The binder covered an exposed strand and its neighbouring loops on the von Hippel-Lindau disease tumour suppressor beta domain-containing protein from Actinoplanes. All structures and binding effects described here came from computation, not measurement.

Target sequence: MKTRRMMGTAAVGVVVAVIATTQGGASAASAGFSYTGVSPSPCGRALVSQSGDDTKVPLDITNDTAEPIGLAWRDFTGKRSQFRTIAAGDSVETSLTYRKHVWEVTDKAGKCLRLFVINTTATSASIVLN

Starting minibinder, 90 residues: QKIKIEDFVFVISKEKNGKKYYKFEIYDKDGNKLMKYKMTKLENFKKFLREILAGKLGDAFEFIYKKLSEENRKRLLDFIRDVLKRLEKQ

Predicted starting complex, target first:
């Protein structure tokens, strides 16, 4: 587990994820996830989407596993919203999300597998399960 | 097939580039892609369209759908229903 650092200036409040992942959470593969433009976090974290940055980030989620998965947005209070099942082999792309927004990937029963925060420097993002 | 409704363009297509994909895409008035659903199996795509027709929306599609007037929601659903009818003949 590598966590860590941060914080520059306005830090407050809420943050948890600090970086930790592989180098440059830019493109990482681990335990069935490959991702760019986002930073992963464990499901038990109380992450919430942060408003205030109006930079849209196209986010693509692809299910390359043999089972359905779920995808949801965590709203500004940390509640799951916009849940959708993605069948095996399917993908969904949305450009209606923003930096610092939090997305949750679940198994077919709706149990969280991983959280992802869209990076503050991202211009696009991708999450692939395989 | 596509339809323009208010500030959005809805496109349903089939891609043949080596593999069949069924796509449902939504664009804004400036041509920027807002959503793309890509499915590899016809039955999953038909189920997706049936869920929309039954009011089981999700993710940002629901956000876009709720911006439409009631009359224009009917136009979108009629478009989707017509496409589904064509797919059912296959």
């Amino acid at each position: 587990m590598k966590t860590r650092r941060m914080m520059g200036t306005a830090a407050v409040g809420v943050v948890v994820a600090v970086i930790a992942t592989t180098q440059g959470g830019a493109s990482a593969a681990s335990a069935g996830f490959s991702y760019t433009g986002v930073s992963p976090s464990p499901c038990g974290r109380a992450l919430v989407s942060q408003s205030g940055d109006d930079t849209k980030v196209p986010l693509d989620i692809t299910n390359d596993t043999a089972e359905p998965i779920g995808l949801a947005w965590r709203d500004f209070t940390g509640k799951r919203s916009q849940f959708r099942t993605i069948a095996a082999g399917d993908s969904v792309e949305t450009s209606l999300t923003y930096r610092k927004h939090v997305w949750e990937v679940t198994d077919k029963a709706g149990k969280c597998l991983r959280l992802f925060v869209i990076n503050t420097t991202a211009t696009s993002a991708s999450i692939v399960l395989n | 097939q596509k339809i323009k409704i208010e500030d959005f363009v809805f496109v349903i297509s089939k891609e043949k580039n080596g593999k069949k994909y069924y796509k449902f895409e939504i664009y804004d008035k400036d041509g920027n892609k807002l959503m793309k659903y890509k499915m590899t199996k016809l039955e999953n795509f038909k189920k997706f369209l049936r869920e929309i027709l039954a009011g089981k929306l999700g993710d940002a599609f629901e956000f876009i759908y709720k911006k439409l007037s009631e009359e224009n929601r009917k136009r979108l659903l009629d478009f989707i229903r017509d496409v589904l009818k064509r797919l059912e003949k296959q």

The binder's fourth strand paired with target S91, E93 and S95 through backbone hydrogen bonds. Side chains from this strand and two helices rested against target R84, D90, V92, T94 and L96, while binder D59 formed a salt bridge with target R84.

## Step 1: F63G

Binder F63, in the second helix, only grazed target L96. With F63G adopted, the binder was predicted to bind about as before. Glycine made no lasting contact, although binder L57 gained a backbone hydrogen bond to target R84. The ring apparently contributed little here, and the starting design remained the running best.

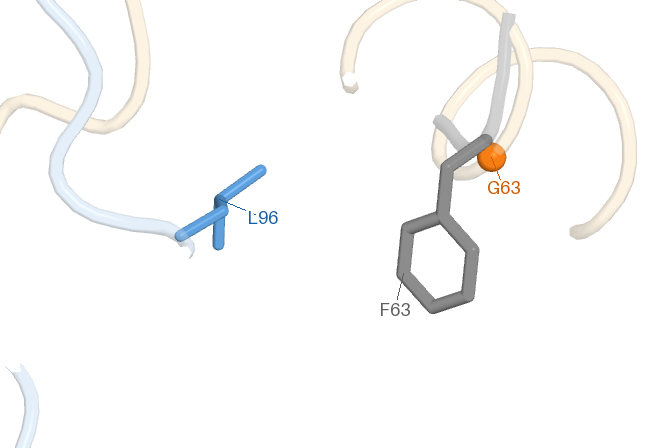
F63G beside target L96, with the old side chain in gray, the new residue in orange and the target in blue. Throughout, dashed lines are the polar contacts of just the one model drawn; only those that persist from model to model count as bonds in the text.

## Step 2: L34F

Binder L34, in the fourth strand, paired its backbone with target S95 and leaned on L96. Once L34F was made, the predicted grip was far looser than that of the running best. No reliable bound arrangement emerged, perhaps because the ring was too bulky beside the paired strands. Leucine stayed.

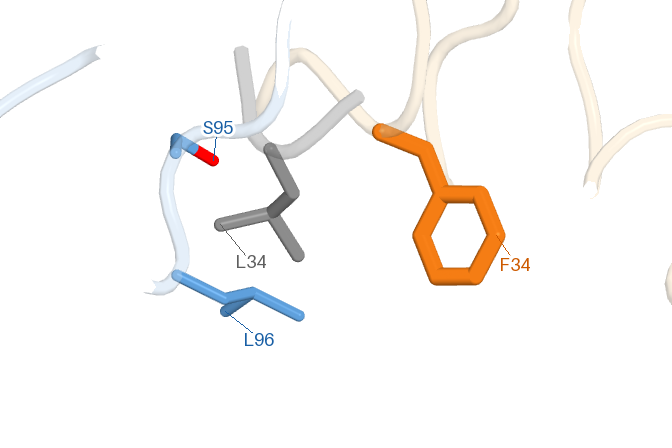
L34F with target S95 and L96.

## Step 3: L57S

Binder L57 lay in a loop without any persistent target contact. Grafting L57S onto the running best improved its predicted grip, and the mutation was kept. Serine made no stable contact either, but binder D59 now rested against target Q82. A small polar residue may have let the loop settle differently.

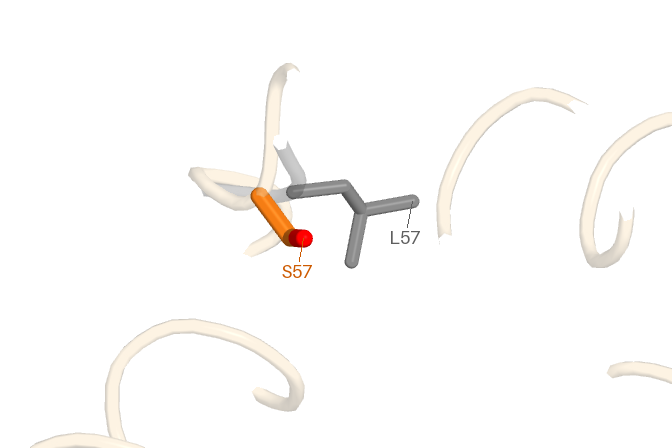
L57S, with no target residue near enough to be drawn.

## Step 4: K36R and T40I

Binder K36, in the fourth strand, met target E93 through backbone pairing, packing and a salt bridge; binder T40, in the following loop, made a backbone hydrogen bond to target D90. Following K36R and T40I, the binder was predicted to bind more tightly, and both were carried forward.

R36 preserved the lysine's contacts, adding a salt bridge to target D60 and a hydrogen bond to S91. I40 kept the backbone bond and packed against target G89. Arginine's broad charged group can span two carboxylates, and isoleucine offers more nonpolar surface, so either or both could have helped.

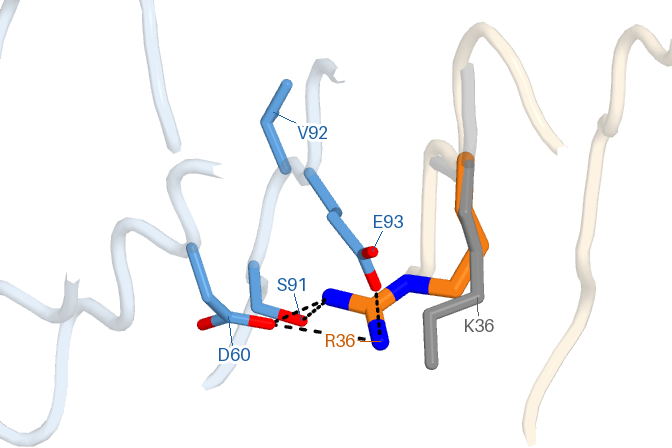
K36R with target D60, S91, V92 and E93.

## Step 5: Y37F

Binder Y37, in the fourth strand, lay against target R84 and V92. Owing to Y37F, the modelled complex weakened sharply, and tyrosine was retained. The variant could not be placed with confidence. Only the hydroxyl had been removed, suggesting that it mattered, although the packing contacts did not explain why.

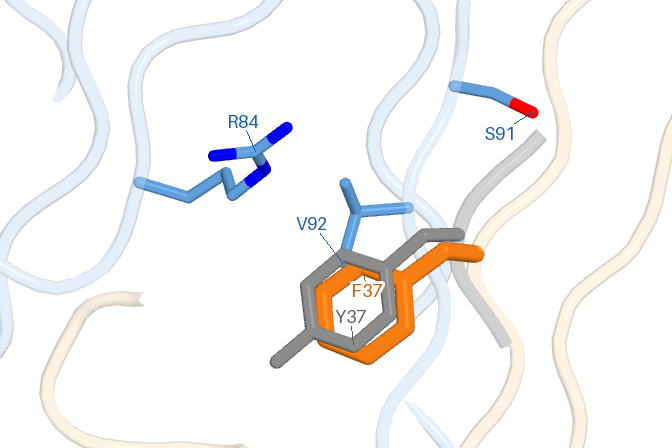
Y37F with target R84, S91 and V92.

## Step 6: L34F

Binder L34, still paired with target S95 and touching L96, was mutated again in the updated design. With L34F adopted, the binder was predicted to bind far more loosely, and the mutation was dropped. Again no dependable placement emerged, consistent with a local limit on side-chain size or shape.

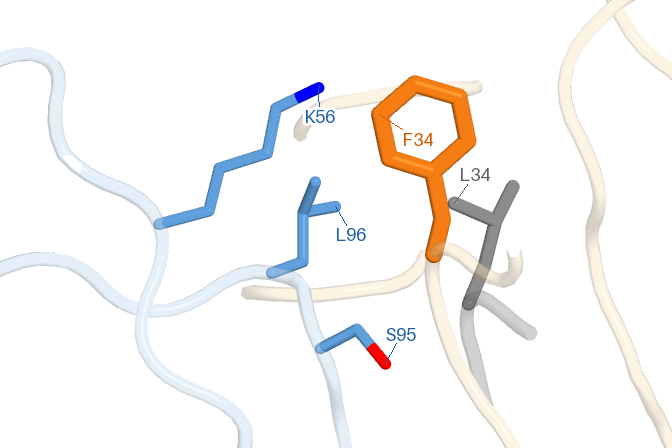
L34F with target K56, S95 and L96.

## Step 7: I40F

Binder I40 touched target G89 and made a backbone hydrogen bond to D90. Once I40F was made, the computed grip was much looser, so isoleucine stayed. The bound geometry became uncertain, possibly because a rigid ring could not fit against this turn of the target.

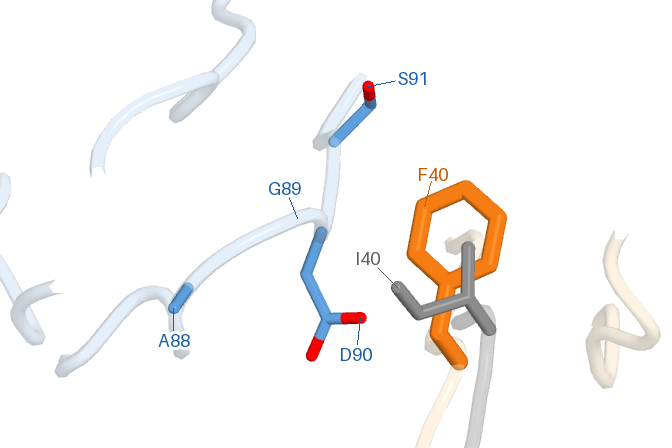
I40F with target A88, G89, D90 and S91.

## Step 8: Y37M

Binder Y37, resting on target R84 and V92, was exchanged for flexible methionine. Grafting Y37M onto the running best greatly loosened its predicted grip, and the mutation was discarded. No trustworthy contacts could be assigned. Together with Y37F, this suggested that hydrophobic bulk alone could not replace tyrosine's polar-tipped ring.

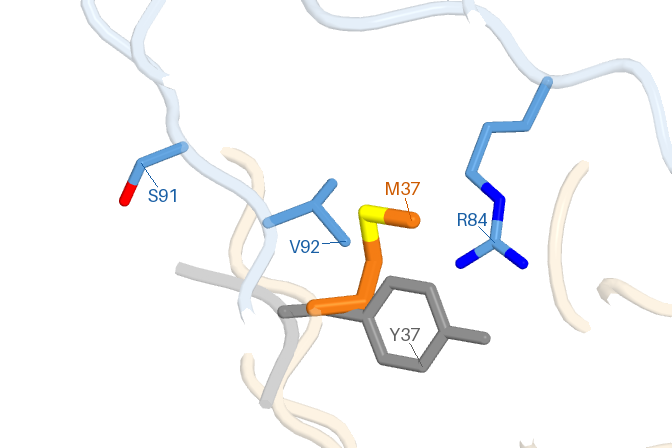
Y37M with target R84, S91 and V92.

## Step 9: N44H

Binder N44, in the first helix, lightly brushed target A87 and D90. Following N44H, predicted binding was tighter, and the variant became the running best. Histidine packed against both residues and hydrogen-bonded to D90, while binder R36 lost its hydrogen bond to target S91. The imidazole probably filled the gap better while supplying a donor to the carboxylate.

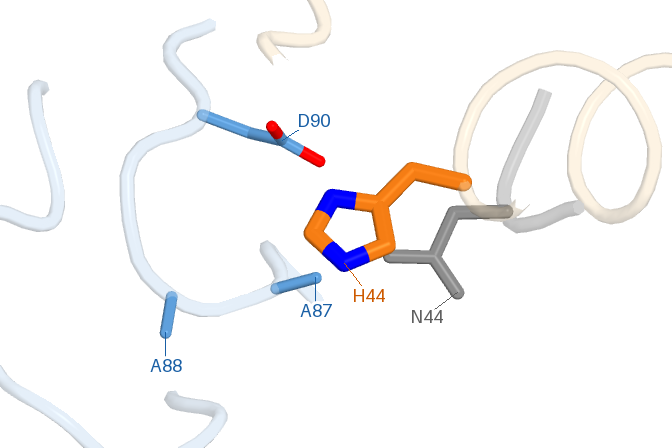
N44H with target A87, A88 and D90.

## Step 10: F63N and I64T

In the binder's second helix, F63 now contacted target Q82, and I64 lay against target L96. Owing to F63N and I64T, the modelled complex weakened severely, and neither was kept. The binder had no well-defined placement. Smaller polar residues may have removed useful hydrophobic packing, but their separate effects were unresolved.

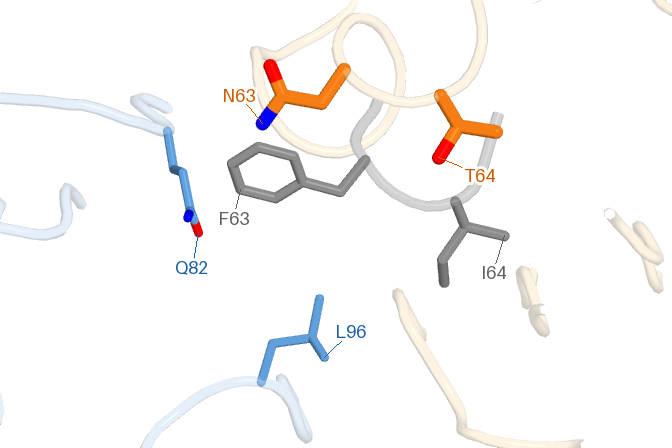
F63N and I64T with target Q82 and L96.

## Step 11: I40L

Binder I40, in contact with target G89 and D90, was replaced by its isomer. With I40L adopted, the binder was expected to bind about as before, and the running best kept isoleucine. Leucine reproduced both the packing and the backbone bond, suggesting that this site accepted medium aliphatic side chains more readily than an aromatic ring.

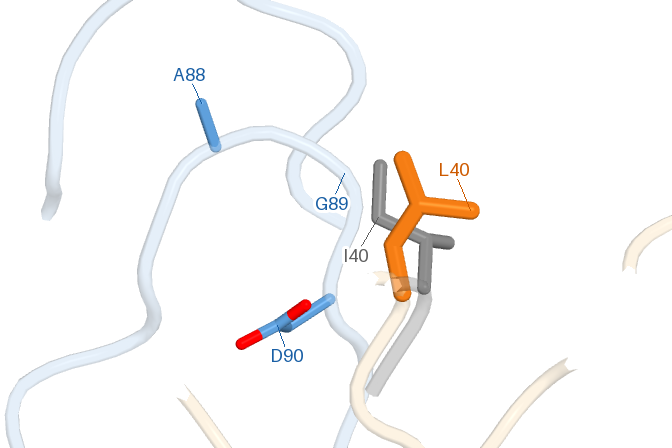
I40L with target A88, G89 and D90.

## Step 12: L34I and F63A

Binder L34 engaged target S95 and L96, while binder F63 rested on target Q82. Once L34I and F63A were made, the predicted grip was far looser, and both were set aside. No convincing complex emerged. Branching nearer the strand backbone, loss of the helix's ring, or both could have been responsible.

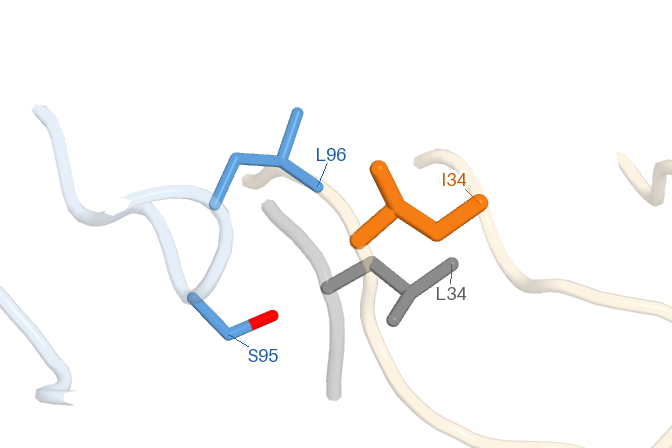
L34I with target S95 and L96.

## Step 13: M39N

Binder M39, at the end of the fourth strand, lay against target D90. Grafting M39N onto the running best markedly loosened its computed grip, so methionine stayed. The variant's contacts were uncertain. Short, polar asparagine probably could not reproduce the packing of the longer nonpolar chain.

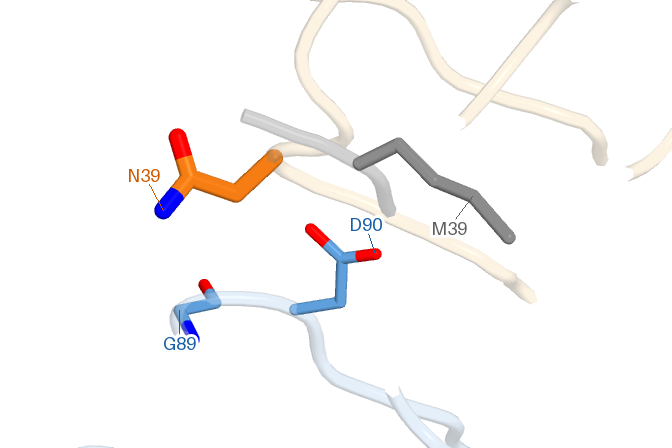
M39N overlaid on the earlier design's pose, with target G89 and D90.

## Step 14: H44E

Binder H44 touched target A87 and D90 and hydrogen-bonded to the latter. Following H44E, the binder was predicted to bind far less tightly, and histidine was retained. No reliable arrangement was found. Glutamate would ordinarily donate no side-chain hydrogen bond, and its negative charge likely repelled target D90.

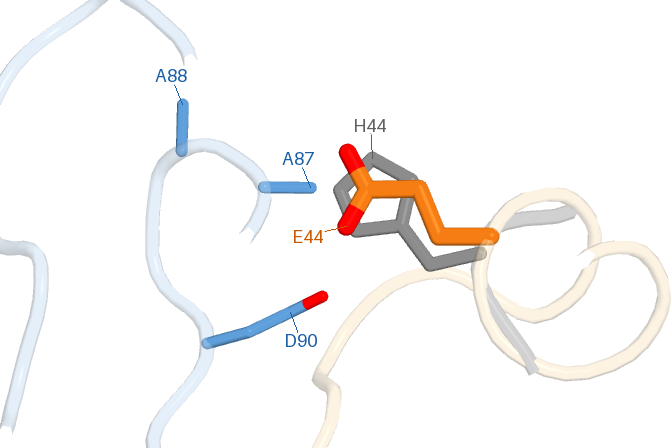
H44E overlaid on the earlier design's pose, with target A87, A88 and D90.

## Step 15: A60G

Binder A60, in the second helix, made glancing contact with target Q82, T94 and L96. Owing to A60G, the modelled complex strengthened, and the mutation was carried forward. Glycine merely skimmed Q82 and L96, so the contacts did not explain the gain. Removing the methyl group may have let the helix sit more comfortably.

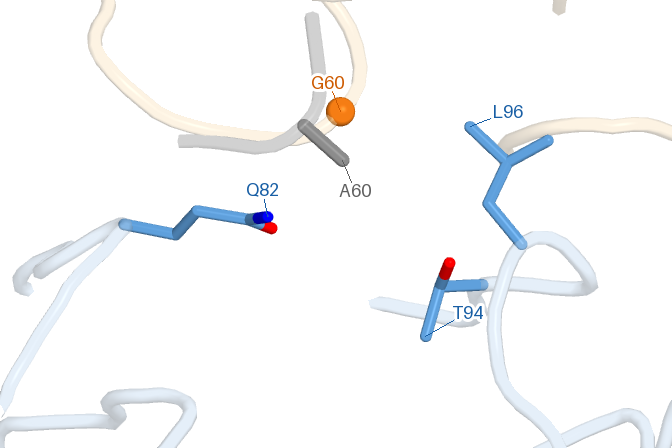
A60G with target Q82, T94 and L96.

## Step 16: H44Y

Binder H44, packed against target A87 and bonded to D90, was given a larger ring. With H44Y adopted, the binder was predicted to bind far more loosely, and histidine stayed. The variant lacked a dependable bound position. Tyrosine was probably too long to place its donor where histidine's had reached.

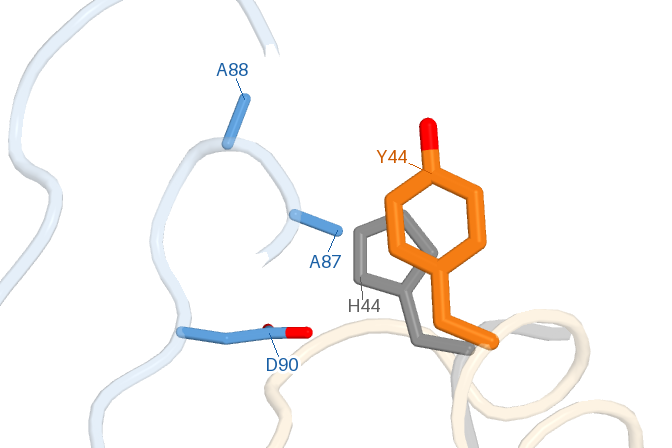
H44Y overlaid on the earlier design's pose, with target A87, A88 and D90.

## The resulting design

The best design overall carried K36R, T40I, N44H, L57S and A60G. It was predicted to bind far better than the start, with a confidently modelled interface in which binder S57 now hydrogen-bonded to target R84 and binder K33 formed a salt bridge with target E93.

Final sequence: QKIKIEDFVFVISKEKNGKKYYKFEIYDKDGNKLMRYKMIKLEHFKKFLREILAGKSGDGFEFIYKKLSEENRKRLLDFIRDVLKRLEKQ

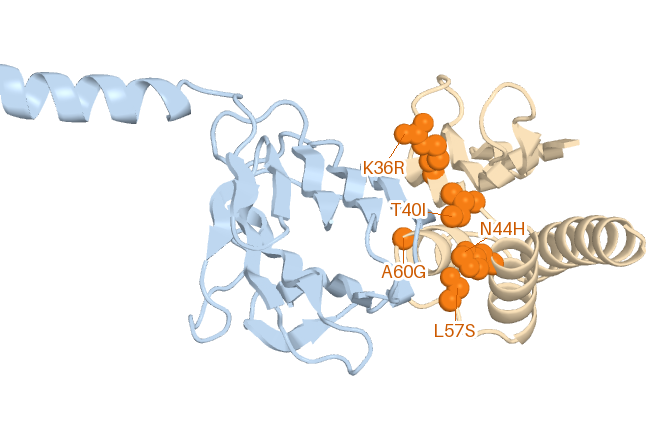
The whole final complex, with the target in pale blue, the binder in pale orange and side chains that differ from the start as orange spheres.

## What the predictions favored

The predictions favored a binder strand paired through positions 34, 36 and 38 with target S95, E93 and S91. Along it, the preferred side chains were leucine at 34 against target L96, tyrosine at 37 against target R84 and V92, and methionine at 39 against target D90. Arginine at 36, bridging target D60 and E93, was favored jointly with isoleucine at 40 beside target G89, where leucine served about as well.

Around the strand, the models preferred histidine at binder position 44 as a compact donor to target D90, and small residues at 57 and 60. Binder M35, F48 and D59 also made interface contacts but were never varied.

The binder changes to avoid, by these predictions, were phenylalanine at 34 or 40, phenylalanine or methionine at 37, asparagine at 39, and an acid or a larger ring at 44. Shrinking F63 together with either I64T or L34I was also disfavored, which argued for preserving the hydrophobic packing around target L96.